# Designing a nanobody against a Sphingobacterium response regulator

Our target was a response regulator from Sphingobacterium, possibly just one domain of that protein. The binding site spanned a helix around its sequence's middle-to-late portion, the loop and strand that follow, and a helical stretch near the C-terminus. The binder was a nanobody of 118 residues.

Target sequence: MKNLIIILFGKNEEILHTLQRIITGTSGWQAVIQQDLSTCKKYLSSYPVDILLLSSGLSTLEETEIMDHLSYLDHPIGLIKHYGGGSGLLKNEIYSLFPDLIPSK

Starting nanobody: QVQLQESGGGLVQAGGSLRLSCAASGTIFNIYYMGWYRQAPGKERELVAGIYSQGITLYADSVKSRFTISRDNAKNTVYLQMNSLKPEDTAVYYCAADVWAGSRERYWGQGTQVTVSS

The two are predicted to dock like this:
């Protein structure tokens, strides 16, 4: 089992919960919803996170500030810009970052 | 298991340009991010620029518009084009590569000195 911790940062609650359900449908994968910039930055600094996923509803300033915050972490985490909502392509985006997660036969 | 070798550092006058290169060798598949960091005497190491495997770039505010990060996937090499150099850019520049192999792992190069004289 390969563990994965993803922050879902965005403003649209329906989209965020859909993404969370898709992610947690895979054993060992966890999704943490964050809607507030300041709280999201604190979480990124305080806990191990593998991917930051940017979802719908963020202002350009919020996107810029959270990406700038990534530059101050001890090591960068994966980054996905997922503005299309509860897309069926979410797992492909994750696999594109971390090909080792792709299920083998 | 990833080895990183920086090159391209040196002494340059203010306003000049340098191009840094960092070549990755070893087990180099699954590198999702490569970046340039710098450390000046008496200061903490800081990000200069980074690039994700899908092409997204990050830049420190102090180098925006002056520095450009790029990557050559065929050579597993990342580049930092540094233009309009200032004395405050003087530092040892380190390459980093981040891989995923069940967890995130980071590898560092040995560093290359960049000195910008006024």
């Amino acid at each position: 089992m390969k563990n994965l911790i993803i922050i879902l940062f965005g403003k649209n609650e329906e989209i965020l919960h859909t993404l969370q359900r898709i992610i947690t449908g895979t054993s060992g994968w966890q999704a943490v919803i964050q809607q507030d910039l300041s709280t999201c930055k604190k979480y990124l600094s305080s806990y191990p996170v593998d991917i930051l996923l940017l979802s719908s509803g963020l202002s350009t300033l919020e996107e810029t500030e959270i990406m700038d915050h990534l530059s101050y972490l001890d090591h960068p985490i994966g980054l996905i810009k997922h503005y299309g909502g509860g897309s069926g392509l979410l797992k492909n985006e994750i696999y594109s970052l971390f090909p080792d997660l792709i299920p083998s036969k | 298991q990833v080895q990183l070798q920086e090159s391209g550092g040196g002494l340059v006058q203010a306003g000049g340009s340098l191009r840094l290169s960092c070549a990755a060798s070893g087990t180099i598949f699954n590198i999702y991010y490569m970046g340039w960091y710098r450390q000046a005497p008496g200061k903490e190491r800081e990000l200069v620029a980074g690039i994700y495997s899908q092409g997204i770039t990050l830049y420190a505010d102090s180098v925006k518009s002056r520095f450009t990060i790029s990557r050559d996937n065929a050579k597993n090499t990342v580049y930092l084009q540094m233009n309009s150099l200032k004395p405050e850019d003087t530092a040892v520049y380190y390459c980093a590569a981040d891989v995923w192999a069940g967890s995130r792992e980071r590898y560092w190069g040995q560093g290359t000195q960049v000195t910008v004289s006024s």

Everything I say about binding comes from computed structures and predicted outcomes, with nothing measured at the bench. Numbering runs sequentially along each chain rather than following an antibody scheme. A script chose the substitutions, always in the nanobody, and each design was built on and compared with the best so far, the current lead.

## 1. Arg106 to Val

We began in CDR3, changing Arg106, which rested against target His75, to Val. The substitution was predicted to reduce affinity, and the starting design remained the lead. The model could not place the variant with confidence. Perhaps a short, branched side chain lacked the reach of arginine.

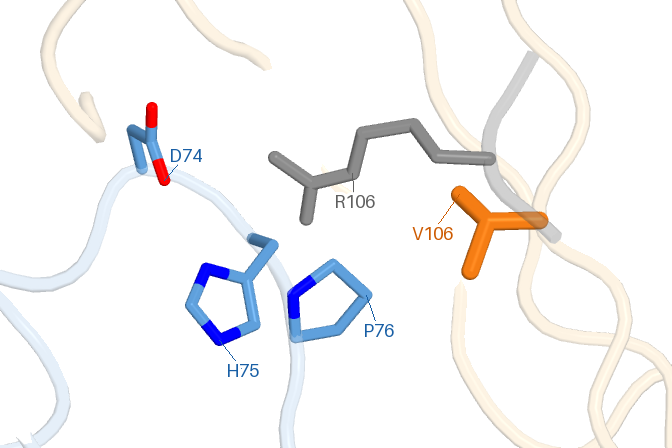
Arg106 to Val beside target Asp74, His75 and Pro76, with the old side chain in gray, the new one in orange and target residues in blue. The close-ups each come from a single predicted structure, whose polar contacts are dashed; the text goes by what most predictions agree on, which may be fewer bonds.

## 2. Tyr32 to Phe and Leu58 to Tyr

In CDR1, Tyr32 hydrogen-bonded to the backbone of target Pro76 and lay against Ile77, Gly78 and Phe98. In CDR2, Leu58 touched target Met67. Changing Tyr32 to Phe and Leu58 to Tyr together had an unfavorable predicted effect on binding, and we kept neither. No reliable binding geometry emerged, and this design alone could not tell us which substitution was responsible.

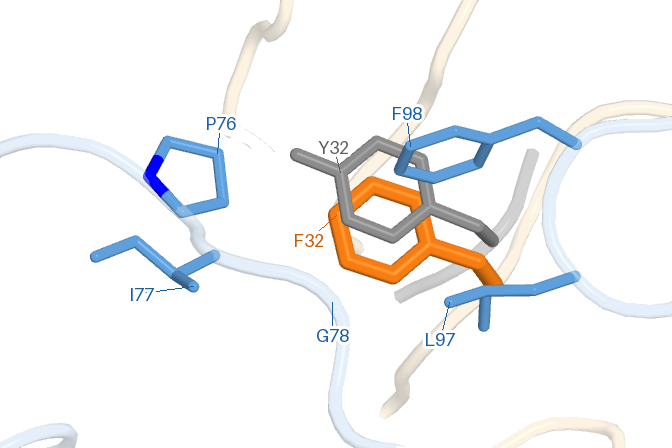
Tyr32 to Phe, with target Pro76, Ile77, Gly78, Leu97 and Phe98.

## 3. Tyr52 to Val

Tyr52, in CDR2, hydrogen-bonded to the backbone of target Ile77 and covered Gly78 and Leu79. My read of the prediction for Tyr52 to Val was a large loss in affinity, so the lead stood. The variant's placement was uncertain. Valine was probably too small to cover this stretch of strand.

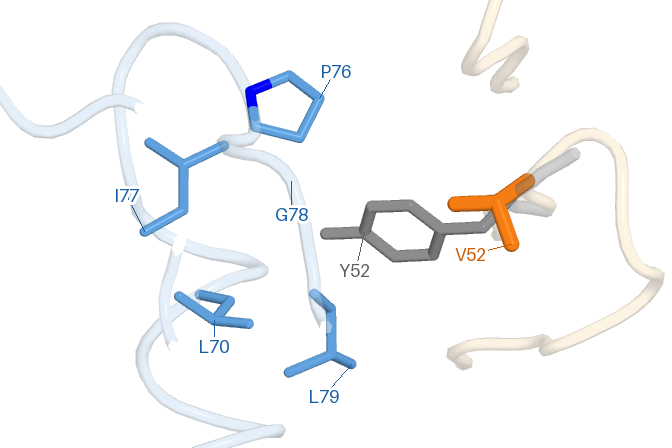
Tyr52 to Val, overlaid on the earlier design's pose, with target Leu70 and Pro76 through Leu79.

## 4. Tyr52 to Trp

Next came Tyr52 to Trp, replacing the same ring that lay along target Ile77 to Leu79. The predicted outcome was a large gain of affinity, and this became the current lead.

The nanobody shifted, and Trp52 settled against target Met67, Leu70 and Leu79. The broad indole probably suited this hydrophobic patch between helix and strand. The backbone of nanobody Leu47 gained a hydrogen bond to target Tyr72, Ile56 reached target Met67, and Gln54 moved its hydrogen bond from the backbone of target Leu79 to that of Lys81. Meanwhile, Tyr32 and Arg104 lost their bonds to the target backbone at Pro76 and Val49, respectively.

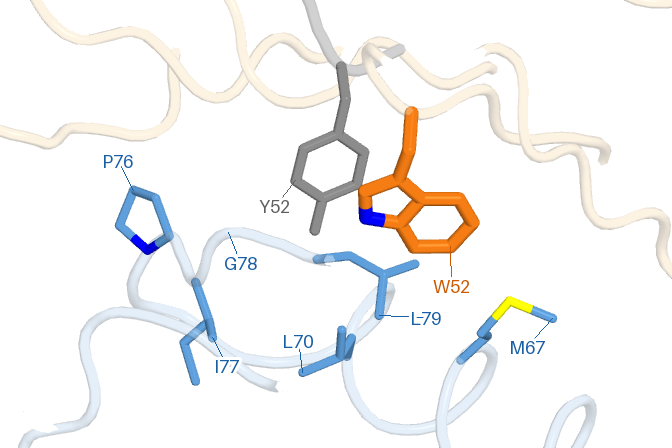
Tyr52 to Trp, with target Met67, Leu70 and Pro76 through Leu79.

## 5. Trp100 to Tyr and Glu105 to Tyr

In the shifted pose, CDR3's Trp100 leaned on target Asp100, while Glu105 only grazed target Pro76. Changing both to Tyr was predicted to enhance affinity, and both entered the lead.

Tyr100 lay against target Phe98, Pro99 and Asp100 and hydrogen-bonded to the aspartate, while Tyr105 remained peripheral. The new contacts may have helped, but so might removing a negative charge near an acidic part of the target. We could not assign the credit.

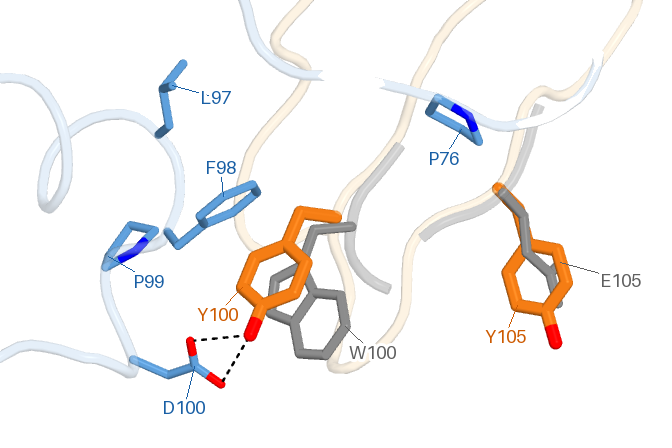
Trp100 to Tyr and Glu105 to Tyr, with target Pro76 and Leu97 through Asp100.

## 6. Arg104 to Tyr

Arg104, in CDR3, formed a salt bridge with target Asp50, hydrogen-bonded to its backbone, and also touched Pro76 and Phe98. The modelled effect of Arg104 to Tyr was strongly unfavorable for binding, and the arginine stayed.

Tyrosine still met Pro76 and Phe98 but no longer engaged Asp50, and nanobody Tyr100 lost its hydrogen bond to target Asp100. The likely lesson was that packing could not replace a positive charge here.

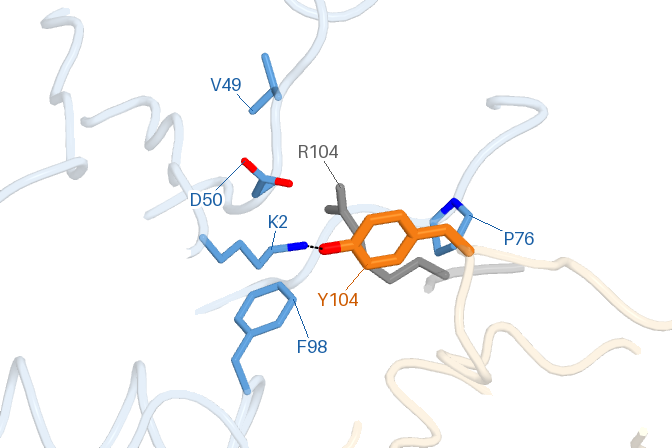
Arg104 to Tyr, with target Lys2, Val49, Asp50, Pro76 and Phe98.

## 7. Arg106 to Tyr

By now, nanobody Arg106 hydrogen-bonded to the backbone of target Ser71. I read the prediction for Arg106 to Tyr as a large loss in affinity, leaving the lead unchanged. The model found no convincing arrangement. A rigid ring probably could not present a hydrogen-bond donor where the flexible arginine had.

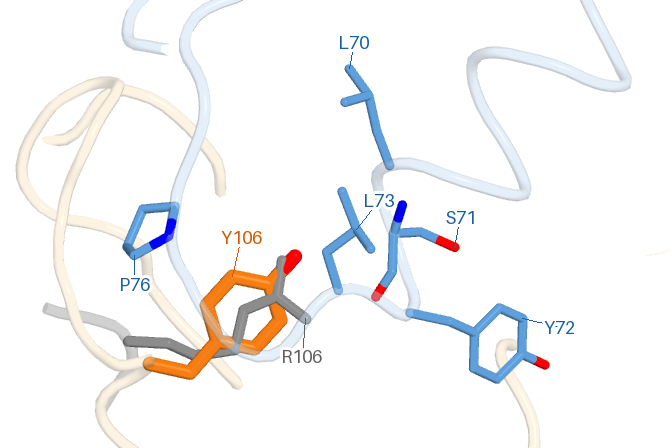
Arg106 to Tyr, overlaid on the earlier design's pose, with target Leu70 through Leu73 and Pro76.

## 8. Tyr32 to Phe

Here Tyr32 to Phe was made alone, at a point when the tyrosine nestled against target Pro76, Ile77, Gly78 and Leu97. The predicted outcome was a gain of affinity, and Phe32 joined the lead.

Phenylalanine kept the same neighbors, and nanobody Arg106 gained a hydrogen bond to the backbone of target Leu73. Tyr32 had lost its own hydrogen bond when the pose shifted, so removing an unpartnered hydroxyl from nonpolar surroundings plausibly helped. Design 2 had differed in both its pose of origin and its accompanying substitution.

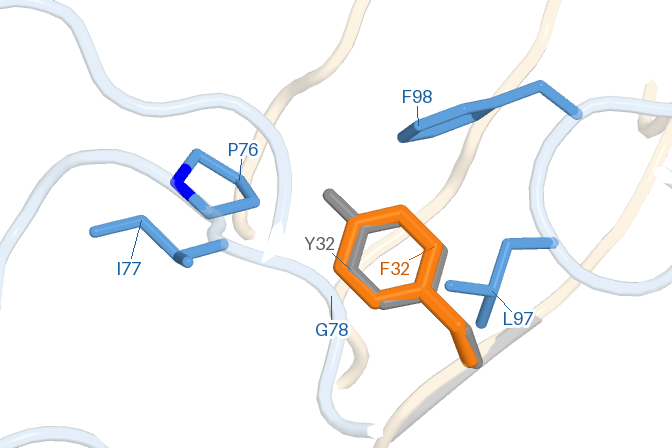
Tyr32 to Phe, with target Pro76, Ile77, Gly78, Leu97 and Phe98.

## 9. Asp98 to Ser and Tyr100 to Ser

In CDR3, Asp98 touched target Pro76, while Tyr100 hydrogen-bonded to target Lys2 and Asp100 and lay along Phe98 to Asp100. Changing both nanobody residues to Ser was predicted to reduce affinity, so neither was carried forward.

Ser98 still touched Pro76, and Ser100 retained Phe98 and the bond to Asp100, but lost Lys2 and Pro99. Nanobody Gln54 and Arg104 lost their bonds to the target backbone at Lys81 and Pro76. Either serine, or the pair, might have loosened the fit.

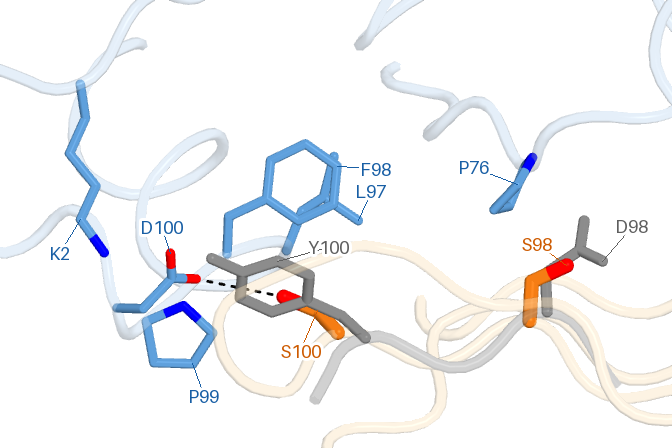
Asp98 to Ser and Tyr100 to Ser, with target Lys2, Pro76 and Leu97 through Asp100.

## 10. Leu58 to Gly

Nanobody Leu58 sat against the target helix at Thr64, Met67 and Asp68. For Leu58 to Gly, the computed effect on binding was strongly unfavorable, and we retained leucine. The complex could not be modelled confidently. Glycine presumably left the helix uncovered and may have made CDR2 more flexible.

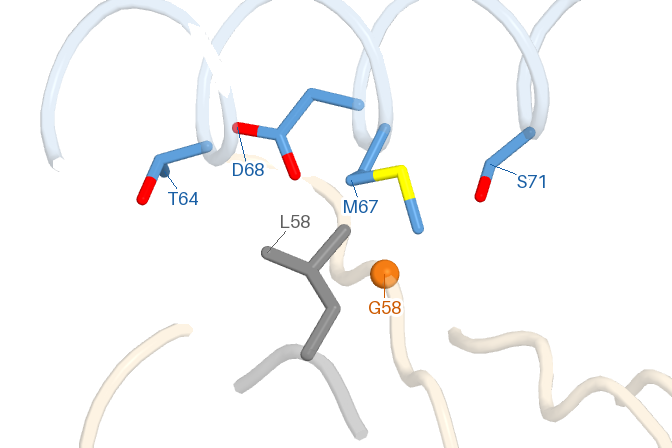
Leu58 to Gly, with target Thr64, Met67, Asp68 and Ser71.

## 11. Tyr100 to Leu

Tyr100 to Leu replaced the nanobody ring that bonded to target Lys2 and Asp100 and rested on Phe98 and Pro99. My read of this prediction was no real difference in affinity, so the lead stayed.

Leucine touched target Phe98 and Asp100 without hydrogen bonding. Nanobody Ile56 gained contact with target Met67, while Arg104 lost its bond to the target Pro76 backbone. Apparently the tyrosine's hydrogen bonds were dispensable.

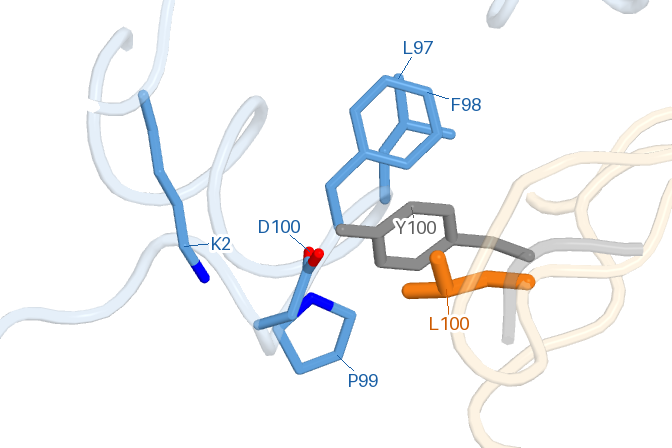
Tyr100 to Leu, with target Lys2 and Leu97 through Asp100.

## 12. Arg106 to Leu

Nanobody Arg106 now hydrogen-bonded to the backbone of both target Ser71 and Leu73. For Arg106 to Leu, the predicted outcome was a large loss of affinity, and the lead held. Again there was no dependable pose. Together with valine and tyrosine, this suggested a need for arginine's long reach and charged tip, well suited to backbone carbonyls at a helix end.

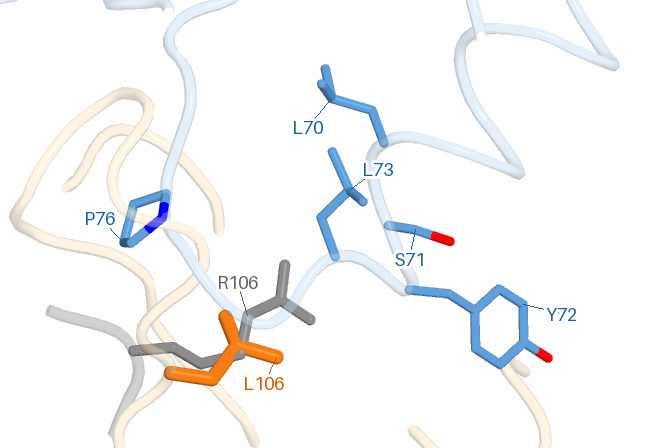
Arg106 to Leu, overlaid on the earlier design's pose, with target Leu70 through Leu73 and Pro76.

## 13. Trp52 to Val

Nanobody Trp52 covered target Met67, Leu70 and Leu79. The Trp52 to Val substitution was predicted to reduce affinity sharply and was set aside. As in design 3, valine left the model unsure of the placement. Hydrophobicity alone seemed insufficient without a large ring to span the patch.

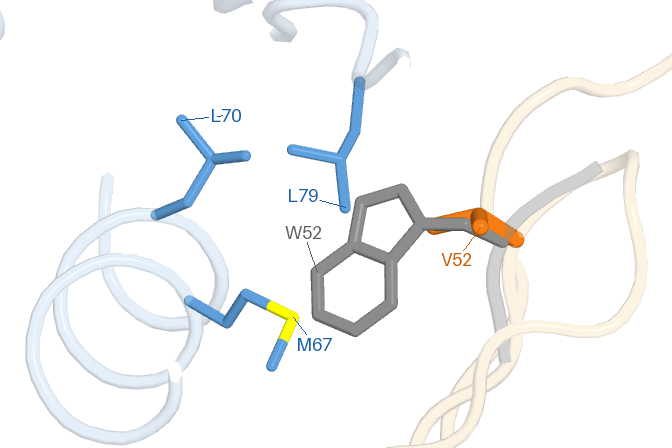
Trp52 to Val, overlaid on the earlier design's pose, with target Met67, Leu70 and Leu79.

## 14. Tyr100 to Thr

We returned to nanobody Tyr100, with its contacts to target Lys2 and Phe98 through Asp100, and changed it to Thr. The predicted effect was neutral for binding, and tyrosine stayed. Threonine made no persistent contact with the target, which suggested that this position contributed little. That also cast suspicion on Asp98 to Ser in design 9, though it was never tested alone.

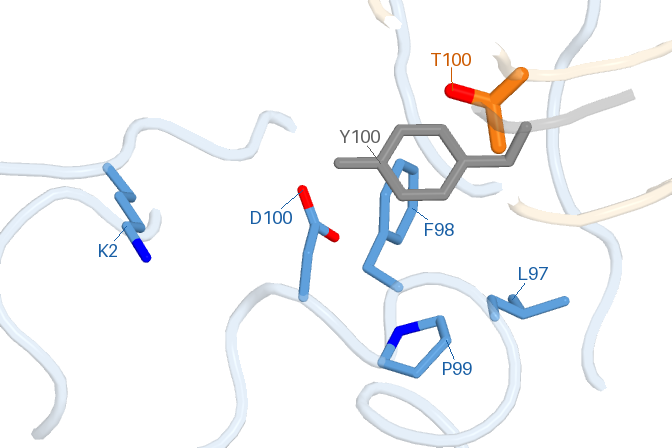
Tyr100 to Thr, with target Lys2 and Leu97 through Asp100.

## 15. Leu58 to Asn and Tyr105 to Val

This design changed Leu58, seated on target Thr64, Met67 and Asp68, to Asn, and Tyr105, which skimmed target Pro76, to Val. I took the prediction as a large loss in affinity, and neither was kept.

Asn58 traded the helix packing for a hydrogen bond to target Ser71, and Val105 had no lasting contact. Nanobody Leu47 lost its bond to target Tyr72, and nanobody Asp61 came close to the like-charged target Asp68. Losing leucine was a plausible cause, but the pairing left that unproven.

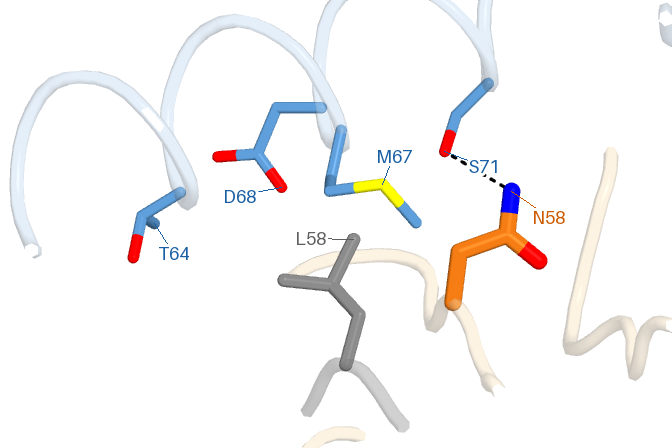
Leu58 to Asn, with target Thr64, Met67, Asp68 and Ser71.

## 16. Leu58 to Phe

Leu58 to Phe put a ring where leucine met target Thr64, Met67 and Asp68. The predicted outcome was a large loss of affinity, so the lead was unchanged.

Phenylalanine kept Met67 and Asp68 but lost Thr64. Nanobody Gln54 and Tyr100 lost hydrogen bonds to target Lys81 and Asp100, although the Gly102 backbone gained one to Asp100. The bulkier ring may have disturbed how the whole nanobody sat.

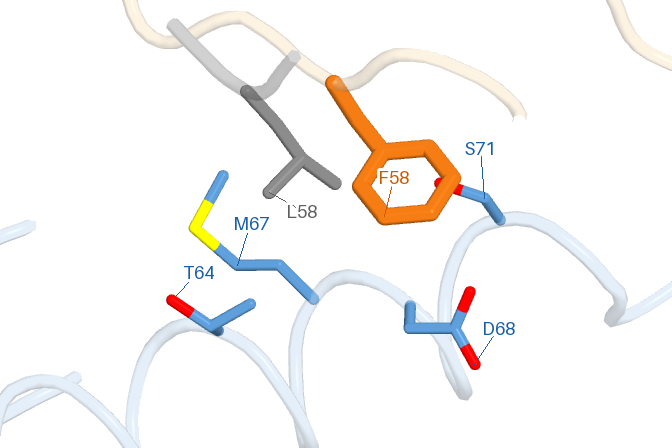
Leu58 to Phe, with target Thr64, Met67, Asp68 and Ser71.

## 17. Leu58 to Tyr

Leu58 to Tyr was now made alone, at the same contact with target Thr64, Met67 and Asp68. This substitution was predicted to reduce affinity greatly, and leucine remained.

Tyrosine kept those neighbors and even hydrogen-bonded to Asp68. However, nanobody Arg106 lost its bonds to the target backbone, and Phe32 lost contact with target Ile77. A good local fit apparently came at a cost across the interface, which may also have contributed to design 2.

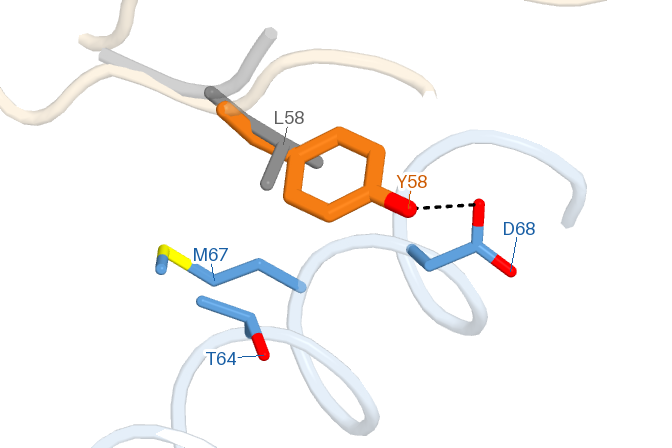
Leu58 to Tyr, with target Thr64, Met67 and Asp68.

## 18. Arg104 to Lys

Nanobody Arg104 paired with target Asp50, bonded to the backbone of Val49 and Pro76, and lay against Pro76 and Phe98. The modelled effect of Arg104 to Lys was neutral for binding, so arginine stayed. Lysine lost the backbone bonds but kept the salt bridge and the packing on Pro76 and Phe98. Set beside the tyrosine result, this pointed to charge as the important feature.

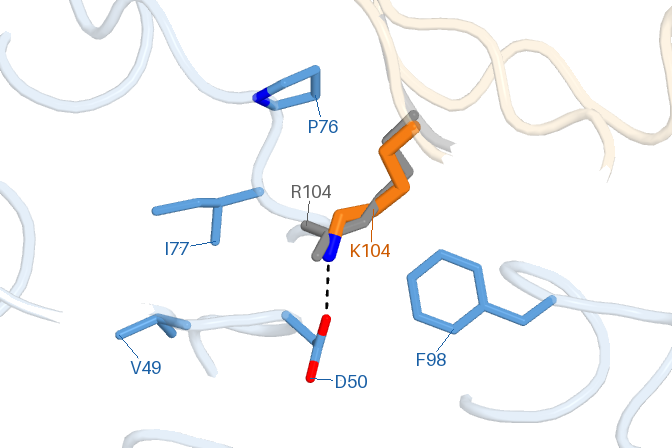
Arg104 to Lys, with target Val49, Asp50, Pro76, Ile77 and Phe98.

## What this target wants

The best design overall was design 8, carrying Tyr32 to Phe, Tyr52 to Trp, Trp100 to Tyr and Glu105 to Tyr. Its interface was modelled with confidence, and it was predicted to bind far better than the starting nanobody.

Final nanobody: QVQLQESGGGLVQAGGSLRLSCAASGTIFNIFYMGWYRQAPGKERELVAGIWSQGITLYADSVKSRFTISRDNAKNTVYLQMNSLKPEDTAVYYCAADVYAGSRYRYWGQGTQVTVSS

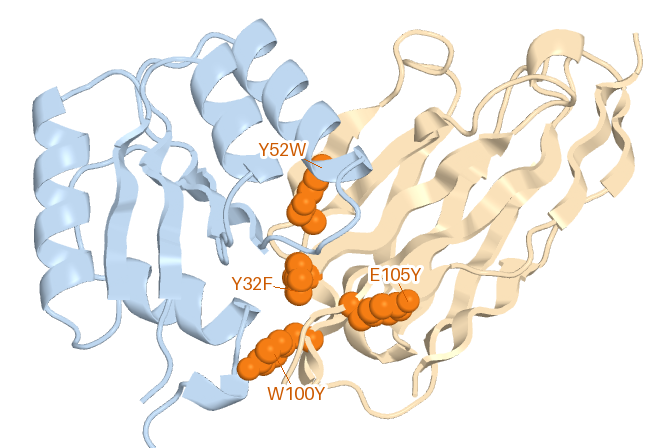
The whole final complex, with the target in pale blue, the nanobody in pale orange and side chains that differ from the start as orange spheres.

The predictions favored a hydrophobic core built from Trp at nanobody position 52, over target Met67, Leu70 and Leu79, and Phe at position 32, against target Pro76 to Gly78 and Leu97. At position 58 they favored Leu, a medium-sized aliphatic side chain fitted to the target helix.

They also favored positive charge in CDR3: Arg or Lys at 104 to pair with target Asp50, and Arg at 106 to reach the backbone of target Ser71 and Leu73. Position 100 tolerated Tyr, Leu or Thr, while the separate roles of 98 and 105 remained unresolved.

The predictions argued against shrinking position 52, placing glycine or an aromatic ring at 58, and putting uncharged side chains at 104 or 106. They also cautioned against valuing a new hydrogen bond without checking what the rest of the interface gave up.